A binder for this site on the pyridoxamine 5'-phosphate oxidase N-terminal domain-containing protein faces a mixed surface: hydrophobic and aromatic side chains lie beside charged ones, and any polar group buried along with them needs a new partner. All structures and outcomes here were computed, with nothing measured at the bench.

Target sequence: MTATTTLSDELKTYIDEAKVFATVATNGPGGQPHLTVVWLARDGDDLLFSTTVDRQQGKNLAADPRVTVLINPPEKPYVYAEIRGTATLTPDPDRTLPDQLSLKYTGQRYAEFNPASAQDGDRIVVRVTPRKVVGRF

Starting minibinder, 75 residues: GSFFSYLEDFSEEEIRAELERLVKLYGKPESHLRAIMAAYRRGDPKVRYLVKLLMNADEDNRHFFLQQLIEAVAQ

This is the structural model for those sequences.
Amino acid sequence: MTATTTLSDELKTYIDEAKVFATVATNGPGGQPHLTVVWLARDGDDLLFSTTVDRQQGKNLAADPRVTVLINPPEKPYVYAEIRGTATLTPDPDRTLPDQLSLKYTGQRYAEFNPASAQDGDRIVVRVTPRKVVGRF
Amino acid sequence: GSFFSYLEDFSEEEIRAELERLVKLYGKPESHLRAIMAAYRRGDPKVRYLVKLLMNADEDNRHFFLQQLIEAVAQ
């Protein structure tokens, strides 16, 4: 088991090139972990994903910025990275990150891929700064 | 432990109800619901994997996984 404070080059390459379905853990009410699966992007040493201010995930991160991201390729079930970090939340009124992610994952702009997104609440970028990275990746 | 052990499991009834909701929401033919559920009951590994991801995804990502499921059962 290897523990570091930054993303390895292999992990960065995987995040950039694969359609990663990352599992994100946030701290919910009463300390109950809340897990969800998200599309993931990278910006240097940071991880990015999109949510809204009114979803449980968004509320959790506003109250407690501690976040864990698990990357576990489905074709290699014993290969994983657990990325523990701190979230910084910034408004995304132009929905730039959903578009970037949608183009990568689906080939379409987000509103075209998901017309129901017109009803979404306020979008935010969740920027995860890694503090500890562990696993067998 | 498998990838799936740390994500929530859902009953077949819960899965069917959610897929039915999404099929209606996104205007997909109900025949897709029947095909997906048949493959799920057979234990198709790709379908079971995609259903688990769908049921654990945020609302807007559920559309992506529904499309992947439809493609998987069309082959």

The starting design could not be placed reliably on the target. The first variant combined Y6Q in a loop with D60I in helix 4, and predicted binding was reduced. Its placement was also uncertain, so contacts could not explain the loss.

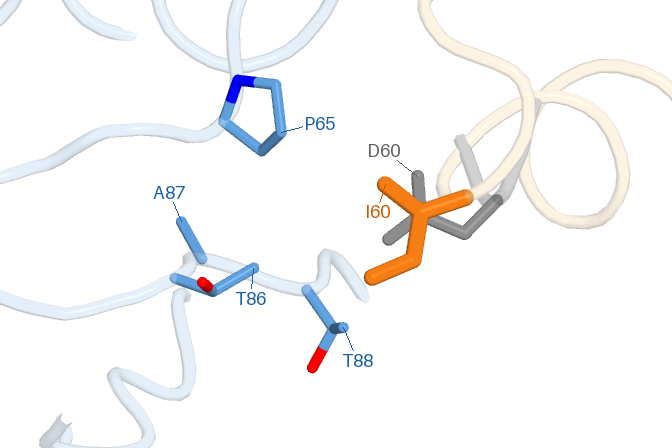
D60I (old side chain gray, new orange) near target Pro65, Thr86, Ala87 and Thr88 (blue), with the old binder laid onto the new pose. The close-ups each come from a single predicted structure, whose polar contacts are dashed; the text counts only contacts that most of the models share.

F64I, in helix 4, was inferior to the start by the score. An aromatic ring became a smaller, branched side chain, but there was no trustworthy binding mode to interpret.

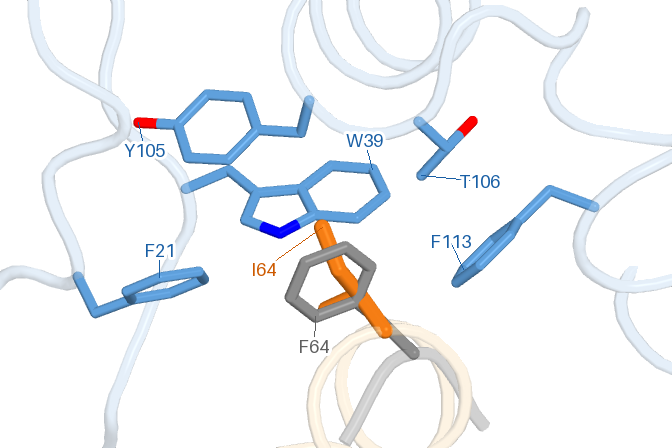
F64I with target Phe21, Trp39, Tyr105, Thr106 and Phe113.

F64Y left predicted binding essentially unchanged. Keeping the ring seemed better tolerated than removing it, though docking remained unresolved and the start stayed the best design so far.

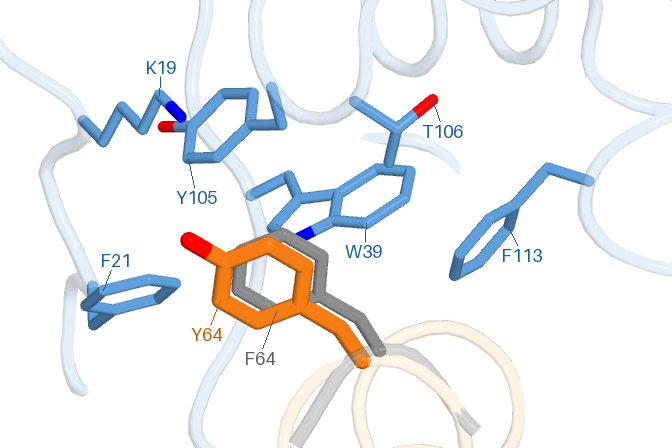
F64Y among target residues including Phe21, Trp39 and Phe113.

With N61L, also in helix 4, predicted binding was greatly improved. The binder now took a definite position, with its Leu61 against target Val37, Val38 and Trp39. Leucine probably suited this hydrophobic patch because it could be buried without the cost of stripping water from an amide. N61L was carried forward.

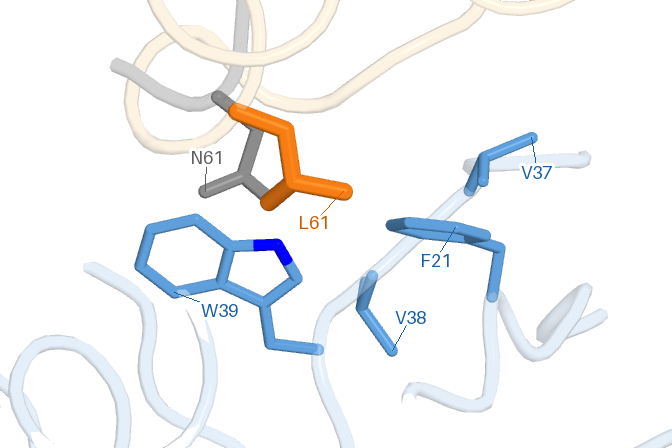
N61L with target Phe21, Val37, Val38 and Trp39.

Pairing F3L with F4S in the N-terminal loop reduced predicted binding. Binder Phe3 had rested on target Leu70, whereas leucine only grazed target Thr23 and Asn72. Position 4 had no lasting contact either way. Lost aromatic packing may have mattered, but the substitutions were not separated.

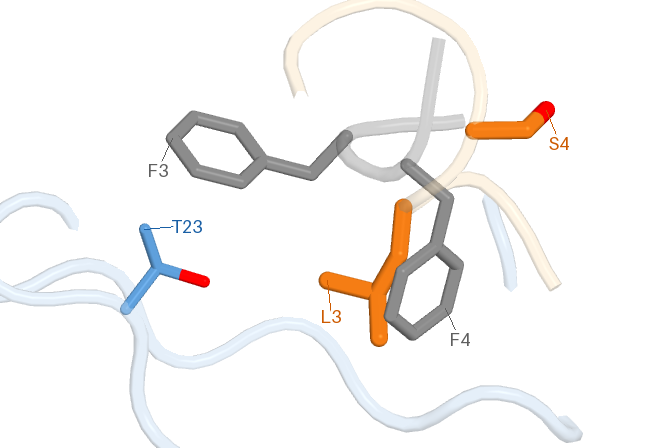
F3L and F4S near target Thr23, with the old binder laid onto the new pose.

D58N with D60A sharply reduced predicted binding. Binder Asp58, in the loop before helix 4, had formed a salt bridge with target Arg55 and a backbone hydrogen bond with target Val37. Binder Asp60 had paired with target Arg55 and Arg123 and hydrogen-bonded to target Tyr110. Without the two carboxylates the binder had no dependable placement, suggesting that these arginines needed at least one acidic partner.

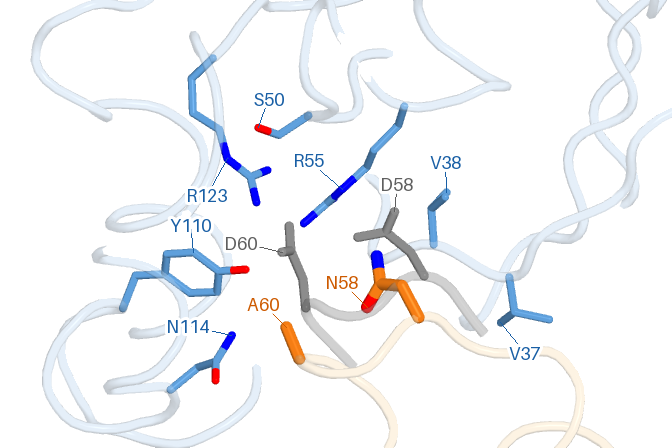
D58N and D60A with target residues including Val37, Arg55, Tyr110 and Arg123.

L61P was far inferior by the score. Proline still met target Val38 and Trp39 but no longer Val37, and binder Asp60 lost its salt bridge to target Arg55. With its short reach and missing backbone NH, proline probably both underfilled the patch and disturbed this part of helix 4.

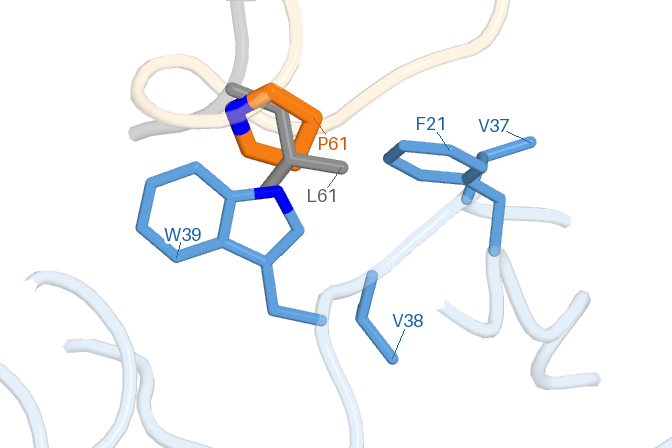
L61P with target Phe21, Val37, Val38 and Trp39.

H63W, in helix 4, improved predicted binding. Histidine had lain against target Phe113 and hydrogen-bonded to its backbone and to target Asn114. Tryptophan kept the backbone bond and spread across target Phe113, Asn114 and Pro115, so the larger ring plausibly added coverage while still offering an NH donor. Contacts also shifted elsewhere, with binder Tyr26 reaching target Ala116. H63W was kept.

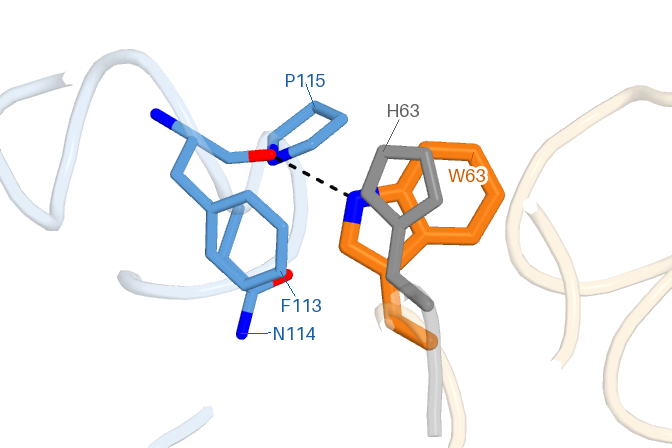
H63W with target Phe113, Asn114 and Pro115.

The next variant carried E8K and F64Y, and it was superior by the score. Binder loop position 8 made no persistent contact before or after, and Tyr64 touched the same target residues as phenylalanine had: Phe21, Trp39, Thr106 and Phe113. Binder Asp60 lost its hydrogen bond to target Tyr110 but also escaped the nearby negative charge of target Asp120. These contacts did not clearly explain the gain, and F64Y alone had been tried only in the starting design, so neither substitution could take the credit. Both were retained.

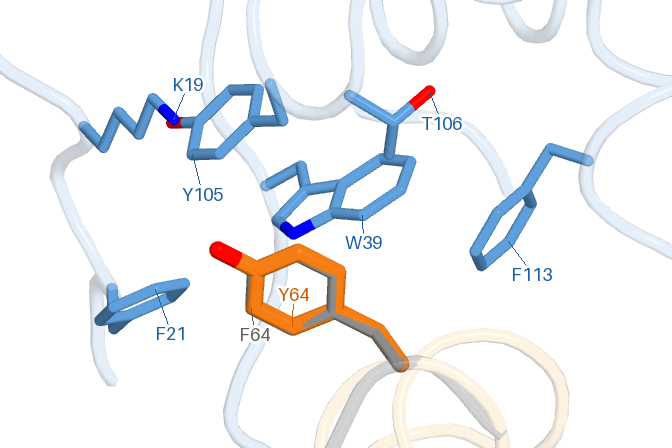
F64Y with target Lys19, Phe21, Trp39, Tyr105, Thr106 and Phe113.

D58E and E59P together improved predicted binding. Binder Glu58 preserved the backbone bond to target Val37 and the salt bridge to target Arg55, while trading a hydrogen bond with target Thr51 for one with Thr36 and reaching target Gln57. Binder Pro59 settled against target Arg55, which Glu59 had only brushed. Proline often suits the first turn of a helix, so it may have steadied helix 4 while the longer acid reached new partners. The pair joined the best design so far.

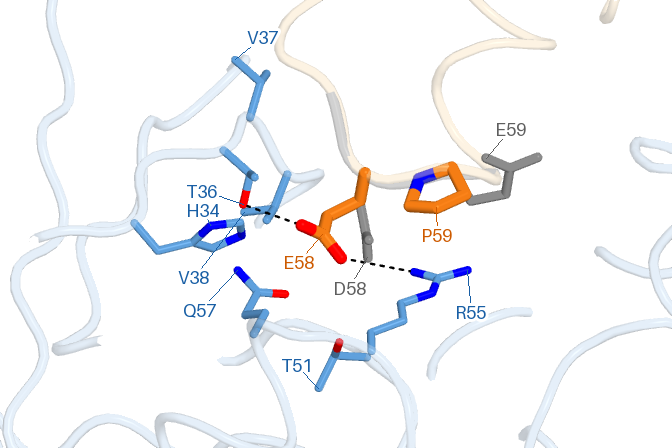
D58E and E59P with target residues including Thr36, Val37, Thr51, Arg55 and Gln57.

The reversion W63H reduced predicted binding. Histidine held on to target Phe113, including the backbone hydrogen bond, but gave up the contacts with target Asn114 and Pro115. That supported the idea that tryptophan's advantage lay in its broader surface.

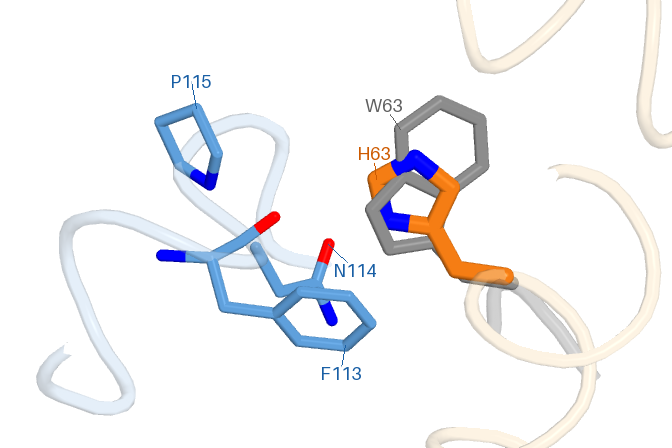
W63H with target Phe113, Asn114 and Pro115.

After P59Q, predicted binding was greatly reduced. Glutamine made only glancing contact with target Arg55, where proline had fitted closely. Such a large effect from a small contact change suggested that proline's backbone rigidity also mattered.

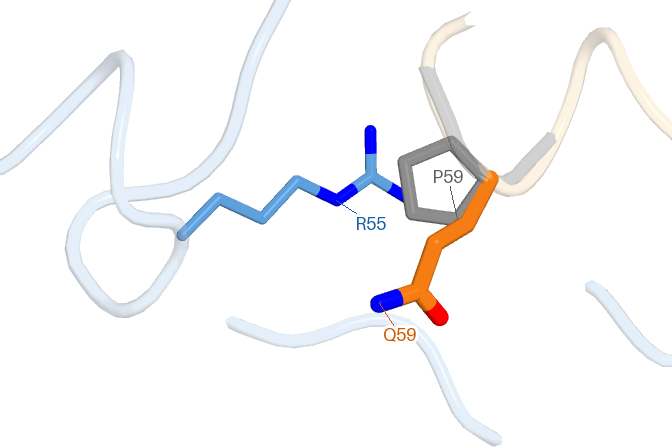
P59Q beside target Arg55.

E58R combined with L61P was far inferior by the score. The model could no longer settle on a binding mode. Arginine put a positive charge where an acid had paired with target Arg55, and proline replaced the leucine that covered target Val37 through Trp39. Since L61P had already been very costly alone, the charge reversal's share remained unknown.

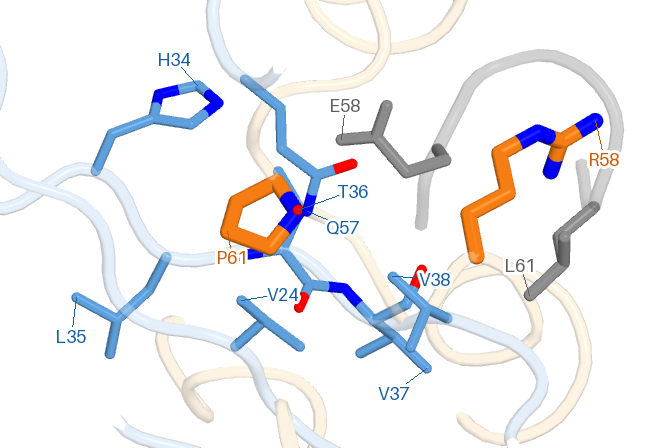
E58R and L61P near target Thr36, Val37, Val38 and Gln57, with the variant laid onto the earlier design's pose.

L61R strongly reduced predicted binding and left the binder's position uncertain. A long, charged side chain was presumably hard to bury against target Val37, Val38 and Trp39. Taken with asparagine and proline, it suggested that binder position 61 needed to be both nonpolar and comfortable in a helix.

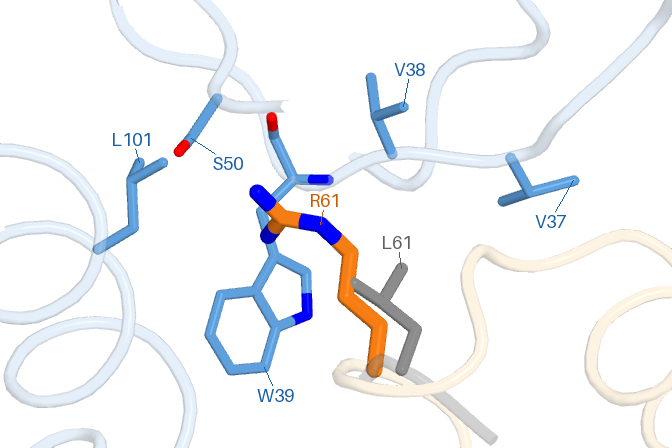
L61R with target Val37, Val38, Trp39, Ser50 and Leu101.

A variant with F3H and W63H was inferior by the score. Binder Phe3 had no stable contact by this stage, and His3 found target Pro77 while binder Phe4 reached target Pro74. These additions apparently did not offset the renewed loss of packing against target Asn114 and Pro115.

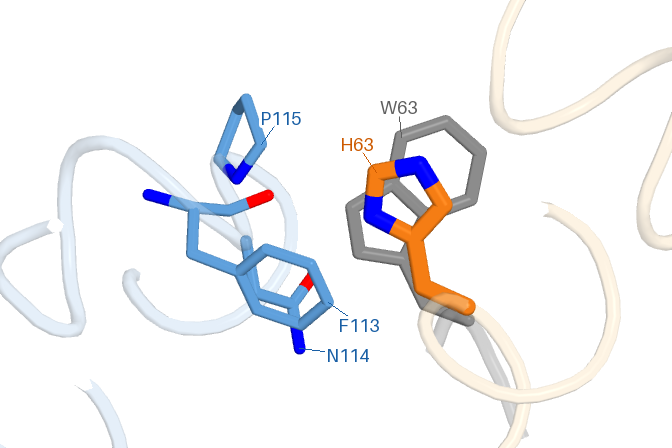
W63H beside target Phe113, Asn114 and Pro115.

S2Y with W63H also reduced predicted binding. Neither serine nor tyrosine at binder loop position 2 engaged the target consistently, although binder Phe3 picked up target Pro77. Binder His63 again contacted only target Phe113, making the missing tryptophan the likeliest cause.

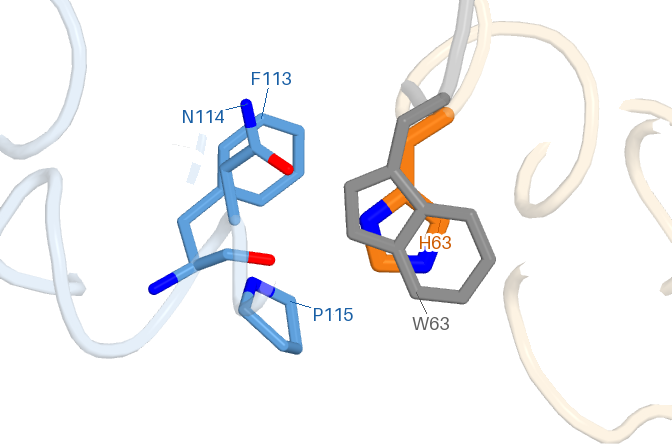
W63H and the target's Phe113, Asn114 and Pro115.

With A57W and F65V, predicted binding was greatly reduced, and no reliable docking remained. Binder Ala57, in the loop, had lightly touched target Val37, and binder Phe65, in helix 4, had leaned on target Phe21. Tryptophan may have crowded the loop, valine may have removed useful aromatic packing, or both.

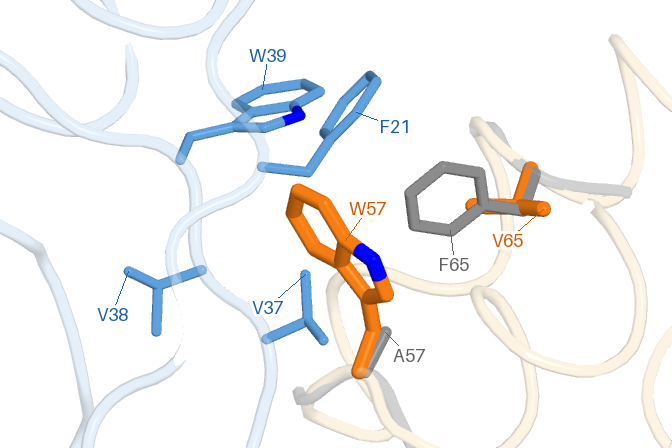
A57W and F65V near target Phe21, Val37, Val38 and Trp39, with the variant laid onto the earlier design's pose.

Y64W plus Q67Y, both in helix 4, proved far inferior by the score. Binder Trp64 kept tyrosine's target neighbours, while position 67 lost its faint contact with target Phe113. Elsewhere, binder Leu53 left target Phe21 and binder Leu25 reached target Ala116. The added bulk may have shifted the binder, but the contacts did not clearly account for so large a drop.

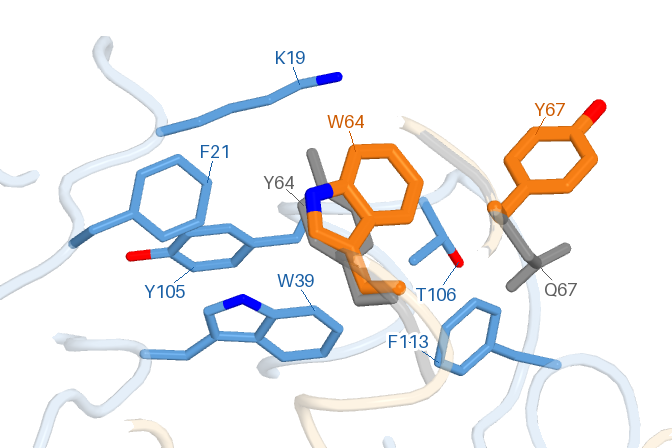
Y64W and Q67Y with target residues including Phe21, Trp39, Thr106 and Phe113.

The best design overall carried E8K, D58E, E59P, N61L, H63W and F64Y. Its predicted binding was greatly improved over the start, and its interface was modelled with confidence.

Final sequence: GSFFSYLKDFSEEEIRAELERLVKLYGKPESHLRAIMAAYRRGDPKVRYLVKLLMNAEPDLRWYFLQQLIEAVAQ

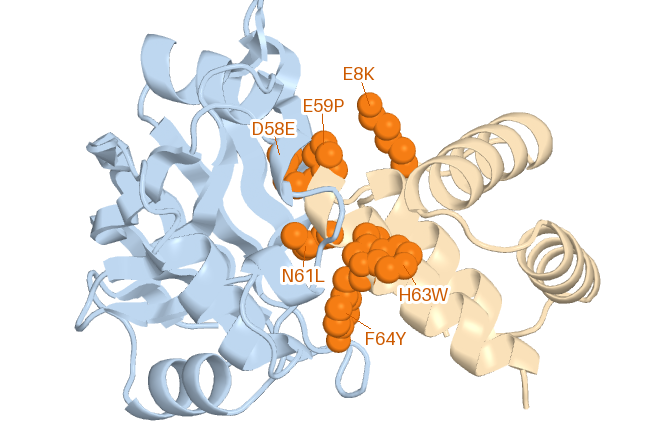
The final complex, with the target pale blue, the binder pale orange and the side chains that differ from the start as orange spheres.

For this target, the predictions favored an interface built on binder helix 4 and the loop before it. The clearest preferences were leucine at 61 against target Val37 through Trp39, proline at 59 against target Arg55, and tryptophan at 63 across target Phe113 through Pro115. Acids at binder positions 58 and 60 complemented target Arg55, with 60 also reaching target Arg123. Binder Tyr64 and Phe65 supplied aromatic packing around target Phe21, although the evidence for these rings and the acids came mostly from paired substitutions. Binder Asn56 and Glu58 both made backbone hydrogen bonds to target Val37, and binder Tyr6, Leu7, Tyr26, Tyr49 and Leu53 extended the footprint.

The predictions disfavored asparagine, arginine or proline at 61, glutamine at 59, the smaller histidine at 63, and removing both acids. They also went against enlarging 57 while shrinking 65, and against enlarging 64 and 67 together. Changes near the binder's N terminus did not make up for giving up its Trp63.